Tuning a minibinder against a bacterial transglutaminase superfamily protein

The target is a bacterial protein of the transglutaminase superfamily, possibly just one domain of it. The site is a largely hydrophobic stretch of loop and strand, rich in leucine and proline, with tyrosines and arginines alongside. The binder is an 86-residue helical minibinder that meets it mainly through helices 1 and 3.

Target: MFRPCFANPSEIQRFLDSIPYNAVEECKPPARVYSEKSAHCFEGALFAAACLRELGYPPLLVDLRAWNDDDHVIAVFRERGCWGAVAKSNFTTLRFREPVYRSLRELAMSYFDFYFNTLGQKTLRAYSRPLKLERYDGRGWADGEEDLEYIADGFNLLPYYPLLSEEQAAALSPVPDHLLQAGLAGSNPAGLYVPKE

Starting binder: MRMTEEEERRRRLFAQAAKAHLLLIAGDLEGFFAELIEILKGGDEEGDEVVVDLLEQLGDEEEVARFLASLSPEERERVLRAMRSR

Computed backbone of the complex, before any changes:
Amino acid sequence: MFRPCFANPSEIQRFLDSIPYNAVEECKPPARVYSEKSAHCFEGALFAAACLRELGYPPLLVDLRAWNDDDHVIAVFRERGCWGAVAKSNFTTLRFREPVYRSLRELAMSYFDFYFNTLGQKTLRAYSRPLKLERYDGRGWADGEEDLEYIADGFNLLPYYPLLSEEQAAALSPVPDHLLQAGLAGSNPAGLYVPKE
Amino acid sequence: MRMTEEEERRRRLFAQAAKAHLLLIAGDLEGFFAELIEILKGGDEEGDEVVVDLLEQLGDEEEVARFLASLSPEERERVLRAMRSR
């Protein structure tokens, strides 16, 4: 049984920050993320949600939907009525969020100016309703050996809420070079999305 | 591949949800609440959950209470039930 010993959400984030970004196309369960010490964003979010459940938070994922970029999956939690997040990302700026956001939209927008592709285009477009992972408990998702890609299909049954209009998206300014460099600091090049044109 | 009737219904619901959220972002509260009423007319649990999602984003307890008071007793109870199941 996978039973992590983290004291709080920020310790979970510190663990995820300490391990390499996984560029392999797979979705390891949380127990294997822990033992193998590697994760991409979906693996990291699943790992974080399993750890958060051991701390007494419901295991919830939110998908941040993007244009011309990878989507980003984060594990969300509530503290004193506010949302926070634990996340693994190739971009350092798309990780932990303190539980100070009054709504999921507010939390999602906290990523907006830091969510860009390697061409410096701002790419965040929408966020999902939280996916409740308890529905997958019967398949032993947290401590099994089975690849968890099937959980990604669960987002197909959820609504997504747009963060901005098409007009606003068309008017976005490019990311400054220093911010682009800061976001890519320490990234695994093999795991970077290759944007179109 | 042909979409099932249920898939078509869900796709329409999610388009309504996105439209309502954009109306809220634009500050068009009349349009926002009108769209919530259209979603409720669909009469299903997924629609009720979408309405609750959208009311949570509004963040104005007085407006939410006023909206709930404007609903039929049956619709109001459905929304309240969806809120309690969260």

All structures and binding changes here come from computation, and none has been measured. Each mutant is built on and compared with the reference, meaning the best design so far. Substitutions are always in the binder, and the residues they contact belong to the target.

Mutant 1. D53K/L54K changes neighbors on helix 3. D53 forms a salt bridge with target R129 and a hydrogen bond with Y161, and both D53 and L54 pack against that tyrosine. Predicted affinity falls sharply, and no reliable complex emerges. Lysines would bring positive charge toward R129 and probably cover the ring less well.

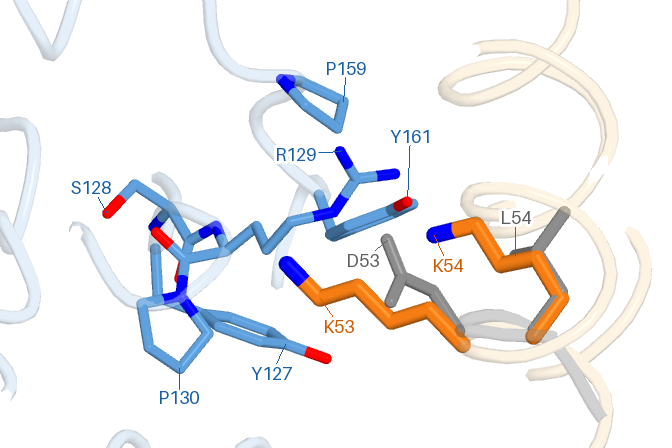
D53K/L54K overlaid on the reference pose near target R129 and Y161, with old side chains gray, new ones orange and target residues blue. Only one of the repeated predictions is pictured each time, with dashes for its possible hydrogen bonds; some don't hold up in repeat predictions, and the text doesn't count them.

Mutant 2. D53M/L54F puts hydrophobic side chains at the same positions beside target R129 and Y161. The predicted loss is large, with the binder's placement uncertain. Extra nonpolar surface may be a poor trade for the aspartate's polar bonds, or phenylalanine may not fit.

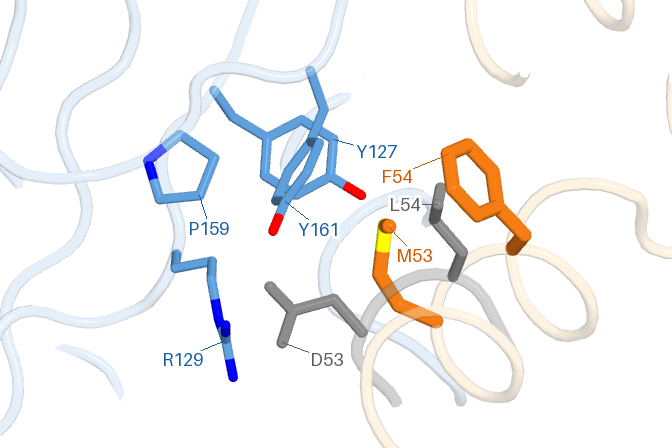
D53M/L54F with target Y127, R129, P159 and Y161.

Mutant 3. R10L/Q57R alters both interface helices. R10 lies against target L157, while Q57 hydrogen-bonds to Y127 and the backbone of R105. Predicted affinity drops steeply, and the model cannot settle on a binding mode. An arginine beside target R105 could be repelled, though R10L may contribute too.

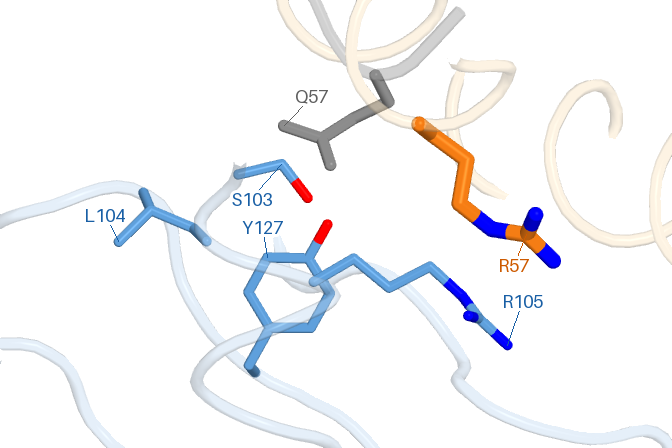
Q57R with target S103, L104, R105 and Y127.

Mutant 4. R10Q/F14V shortens side chains on helix 1, where R10 touches target L157 and F14 covers L157, L158 and P159. The result is a predicted loss. Q10 still reaches L157, but V14 keeps only L158 and P159. The binder shifts: A17 picks up P159 and the R86 backbone bonds to target R78, while A18 leaves P162 and H21 stops packing on R105 and Y161. Valine may be too short to keep the helix seated.

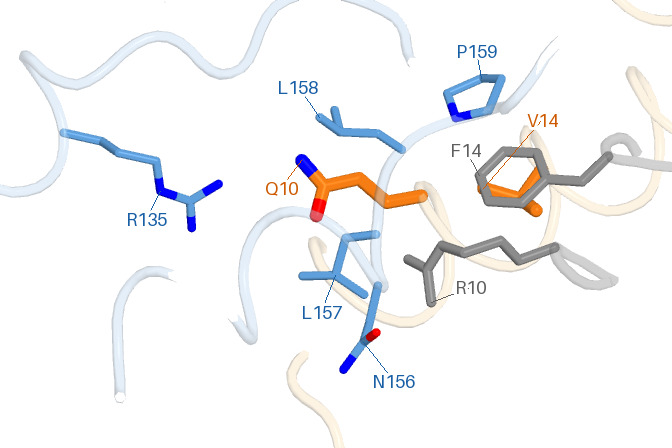
R10Q/F14V with target L157, L158 and P159.

Mutant 5. F14P/D53H replaces the ring over target L157 to P159 and the aspartate bonded to R129 and Y161. A large predicted loss follows, without a dependable structure. Proline tends to disrupt helices and histidine lacks the negative charge, so either could be responsible.

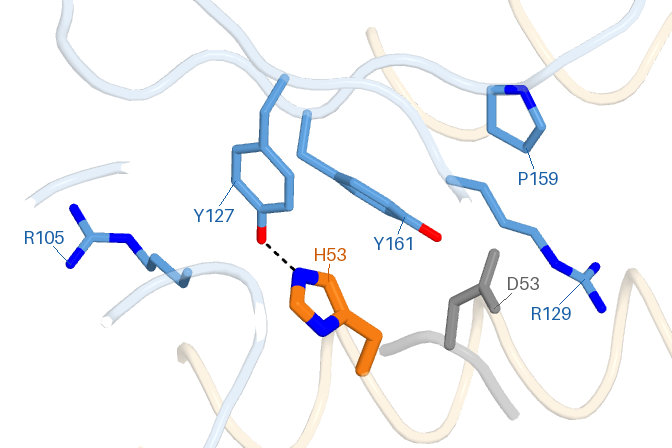
D53H with target Y127, R129, P159 and Y161.

Mutant 6. R10F/I25V edits opposite ends of the helix 1 contact surface, R10 on target L157 and I25 on R105 and L163. Predicted affinity falls a long way, and the docking becomes uncertain. Valine has less reach than isoleucine and phenylalanine is less adaptable than arginine, but the starting contacts offer no clear explanation for so large an effect.

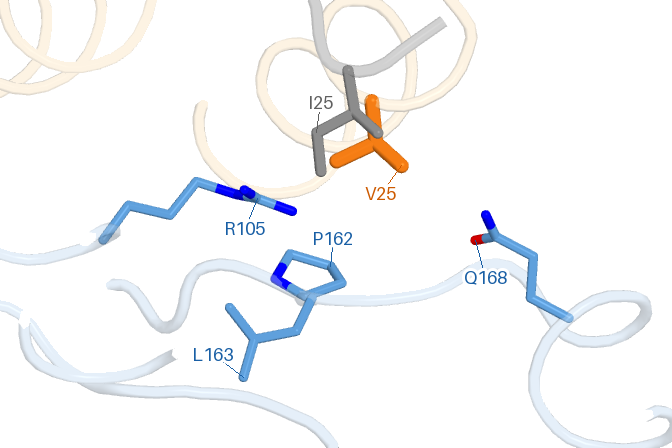
I25V with target R105, P162 and L163.

Mutant 7. E46Y/V50Y adds aromatic rings to helix 3. E46 only grazes target R129 and L157, and V50 sits against P159. The predicted loss is severe, leaving no trustworthy pose. Tyrosine may overfill the space at P159, and an acid near R129 is also gone.

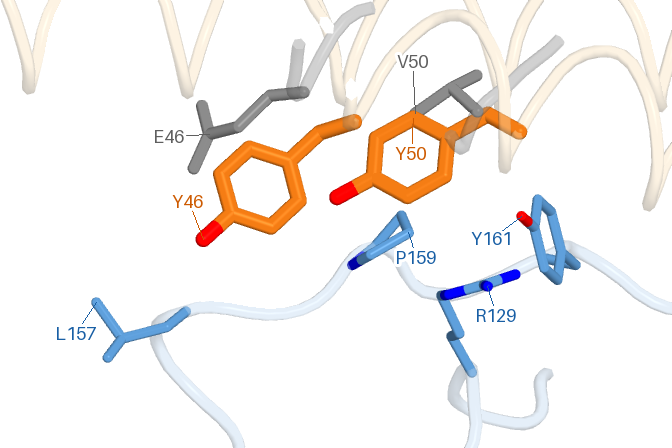
E46Y/V50Y with target R129, L157, P159 and Y161.

Mutant 8. H21M/D53Q changes the middle of the interface. H21 packs against target R105, Y127, Y161 and P162, hydrogen-bonding to Y127 and the P162 backbone, and D53 holds R129 and Y161. Predicted affinity falls heavily, with no convincing complex. Glutamine cannot form the salt bridge, which is a plausible cause, and the methionine's share is unknown.

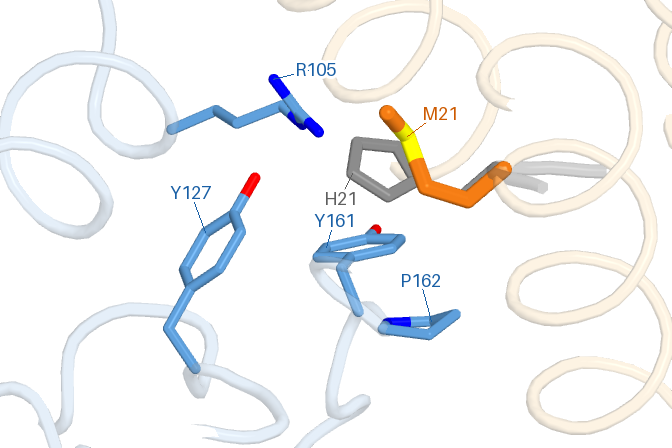
H21M with target R105, Y127, Y161 and P162.

Mutant 9. R10E/E46D reverses the charge of the residue on target L157 and shortens the acid at the fringe of R129 and L157. This brings a large predicted loss and an unresolved binding mode. These modest contacts do not account for it, although R10 might also help stabilize the acid-rich start of its own helix.

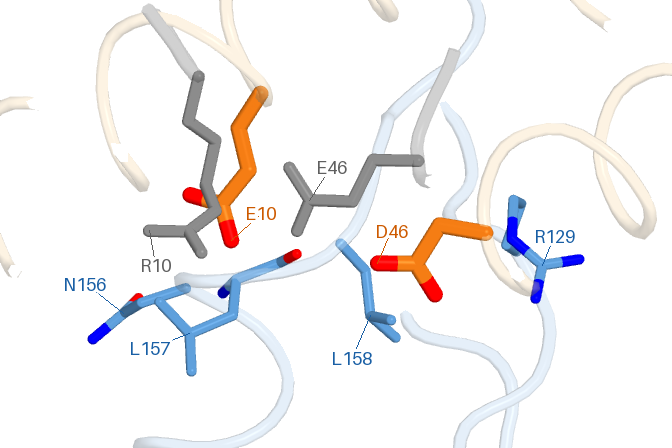
R10E/E46D with target R129, N156, L157 and L158.

Mutant 10. V50L/D53A enlarges the residue on target P159 and trims the one bonded to R129 and Y161. Predicted affinity is far lower, and the binder cannot be placed reliably. Alanine makes neither polar bond, and leucine may crowd the proline.

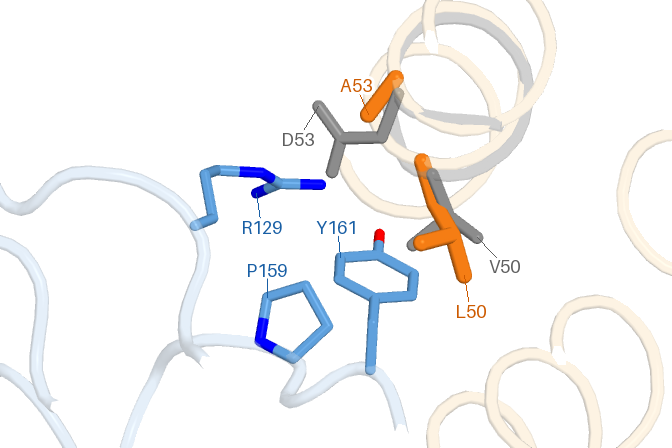
V50L/D53A overlaid on the reference pose, with target R129, P159 and Y161.

Mutant 11. E46Y/E49L removes the marginal acid at 46 together with E49, which forms its own salt bridge to target R129. The predicted loss is large, and the pose is again uncertain. D53 is still present, which suggests it is not enough alone, though E46Y, shared with mutant 7, could be harmful in itself.

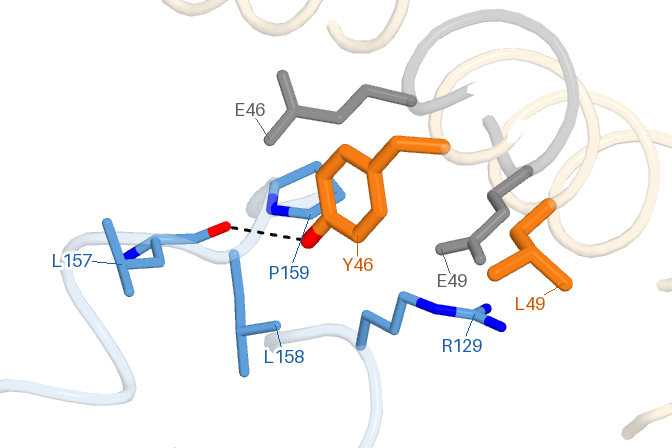
E46Y/E49L with target R129, L157 and P159.

Mutant 12. H21T/E74D replaces the histidine lying among target R105, Y127, Y161 and P162, plus a helix 5 glutamate with no lasting target contact. Predicted affinity rises sharply, and this mutant becomes the reference. T21 packs only on P162, without the histidine's hydrogen bonds, and D74 stays out of the interface. Meanwhile I25 gains contact with L164, and Q57 packs against R105. A smaller residue at 21 may let the helices settle more comfortably, but neither substitution is tested alone.

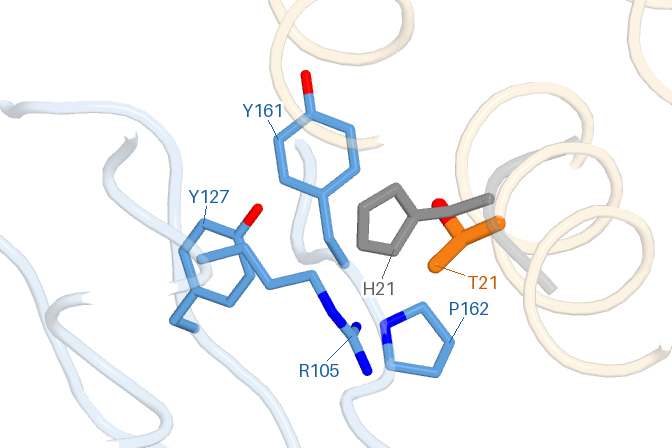
H21T with target R105, Y127, Y161 and P162.

Mutant 13. D53S/L54K, built on H21T/E74D, revisits the pair that holds target R129 and Y161. Predicted affinity falls steeply, and no credible complex forms in the model. Serine is short and uncharged, and lysine is probably a poor partner for the ring, much as in mutant 1.

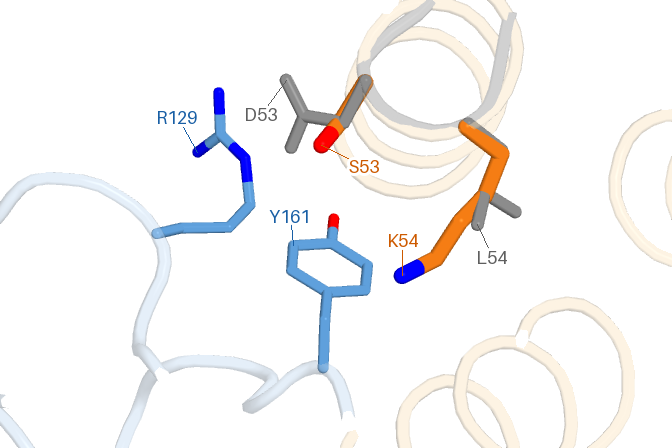
D53S/L54K overlaid on the reference pose, with target R129 and Y161.

Mutant 14. D53W/Q57M replaces the aspartate at target R129 and Y161 and the glutamine that packs on R105 and bonds to Y127. It gives a large predicted loss. W53 lies against target W83, L104, R129 and P130, and M57 against R105 and Y161. Binder E56 gains hydrogen bonds to W83 and the L104 backbone and packs on S103. Even so, the new contacts apparently cannot make up for the lost salt bridge and the hydrogen bonds to the tyrosines.

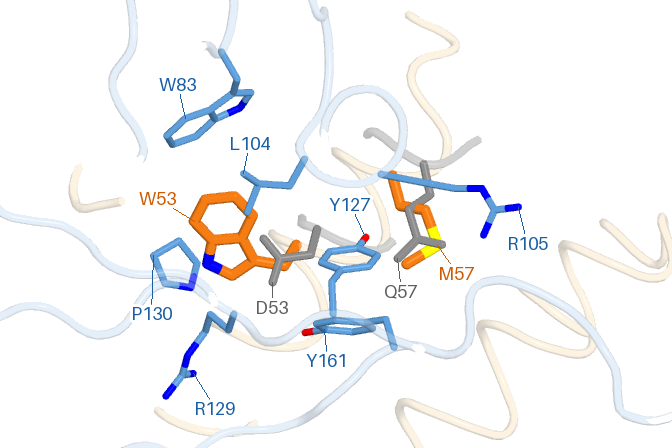
D53W/Q57M with target W83, L104, R105, Y127, R129, P130 and Y161.

Mutant 15. R10E/E56R swaps charges between R10, on target L157, and E56, which just brushes S103. Predicted affinity drops a great deal. E10 hardly reaches L157, and R56 finds no stable partner. Weaker leucine packing and a positive charge near the target's arginines may both contribute.

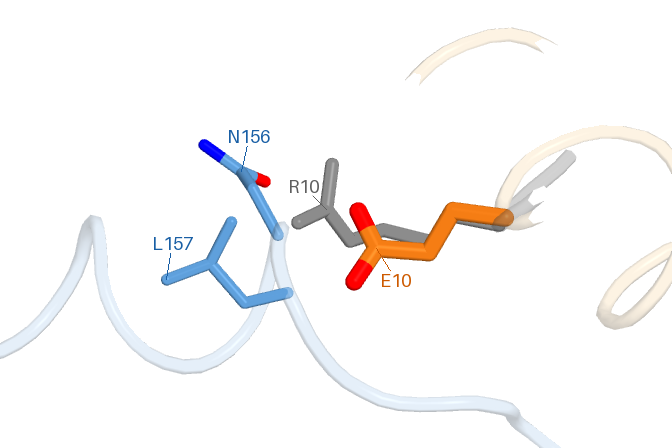
R10E with target N156 and L157.

Mutant 16. I25L/D53Q changes the isoleucine now resting on target L164 and the aspartate at R129 and Y161. The predicted loss is large, with no dependable pose. As in mutant 8, the missing negative charge is a likely cause, so this says little about leucine at 25.

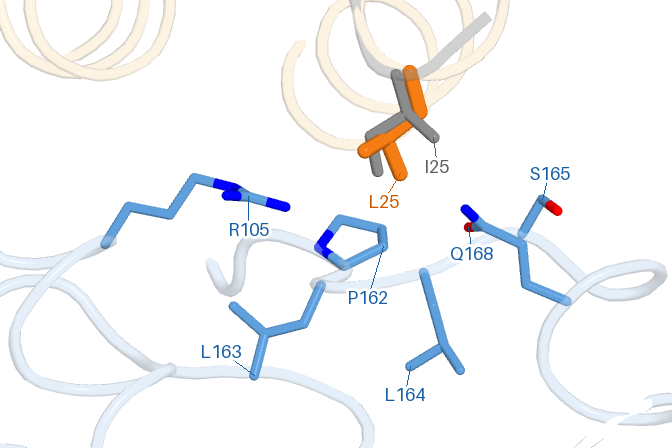
I25L with target R105, P162, L163 and L164.

Mutant 17. F14M/A18E changes successive turns of helix 1, where F14 covers target L157 to P159 and A18 touches P162. There is a predicted gain, and this mutant is the new reference. M14 keeps L157 and L158, binder L13 takes over P159, and R11 joins in on L157. E18 still packs on P162, with no salt bridge. L22 loses S165, and R10 comes close to the like-charged target R135. Methionine, longer and more flexible than the valine of mutant 4, may let its neighbors pack better, though the credit could equally belong to E18.

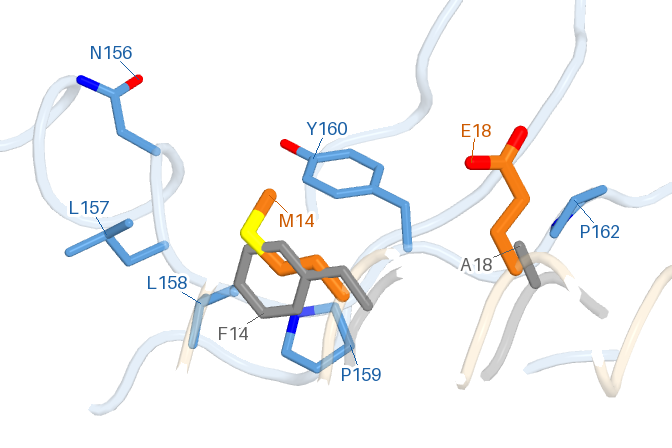
F14M/A18E with target L157, L158, P159 and P162.

Mutant 18. A17W/E56I, built on mutant 17, replaces the alanine against target Y161 and the glutamate now packing on S103. Predicted affinity falls sharply, and the binder has no well-defined position. There is probably no room for tryptophan where alanine already meets the ring, and losing the acid may add to the cost.

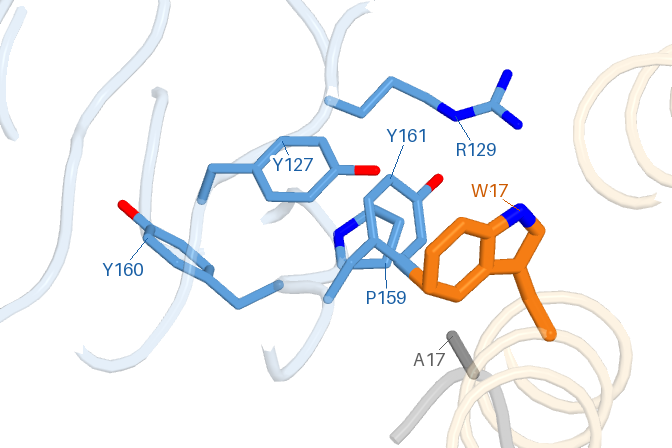
A17W with target Y127, P159, Y160 and Y161.

The best design overall is mutant 17, which carries F14M/A18E/H21T/E74D. It has a large predicted gain over the start, and its interface is modelled with confidence.

Final binder: MRMTEEEERRRRLMAQAEKATLLLIAGDLEGFFAELIEILKGGDEEGDEVVVDLLEQLGDEEEVARFLASLSPDERERVLRAMRSR

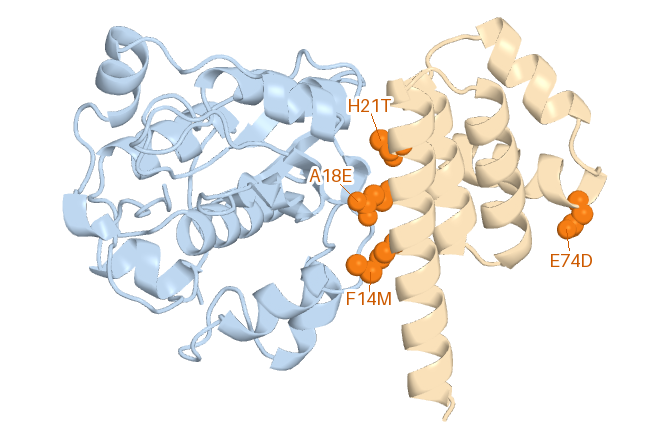
The final complex, with the target pale blue, the binder pale orange and side chains that differ from the start as orange spheres.

What the predictions favor at this target is close, modestly sized packing along its L157 to L164 stretch, with polar bonds alongside. On binder helix 1, that means a long, flexible hydrophobe at 14 for target L157 and L158, supported by R10, R11 and L13. It also means compact residues at 17 and 21 against Y161, and E18, L22 and I25 around P162, with I25 reaching L164. On helix 3, the predictions favor acids at 49 and 53 for target R129, valine at 50 for P159, leucine at 54 for Y161, and glutamine at 57 to bond with Y127.

The most consistent warning is to keep binder D53, since every mutant replacing it has a large predicted loss. Mutants replacing R10 all lose predicted affinity too, for less obvious reasons. The predictions also disfavor new positive charges on helix 3, bulky rings at 17 and 50, and proline or valine at 14. Every substitution is tested as part of a pair, so these preferences for individual positions remain inferences.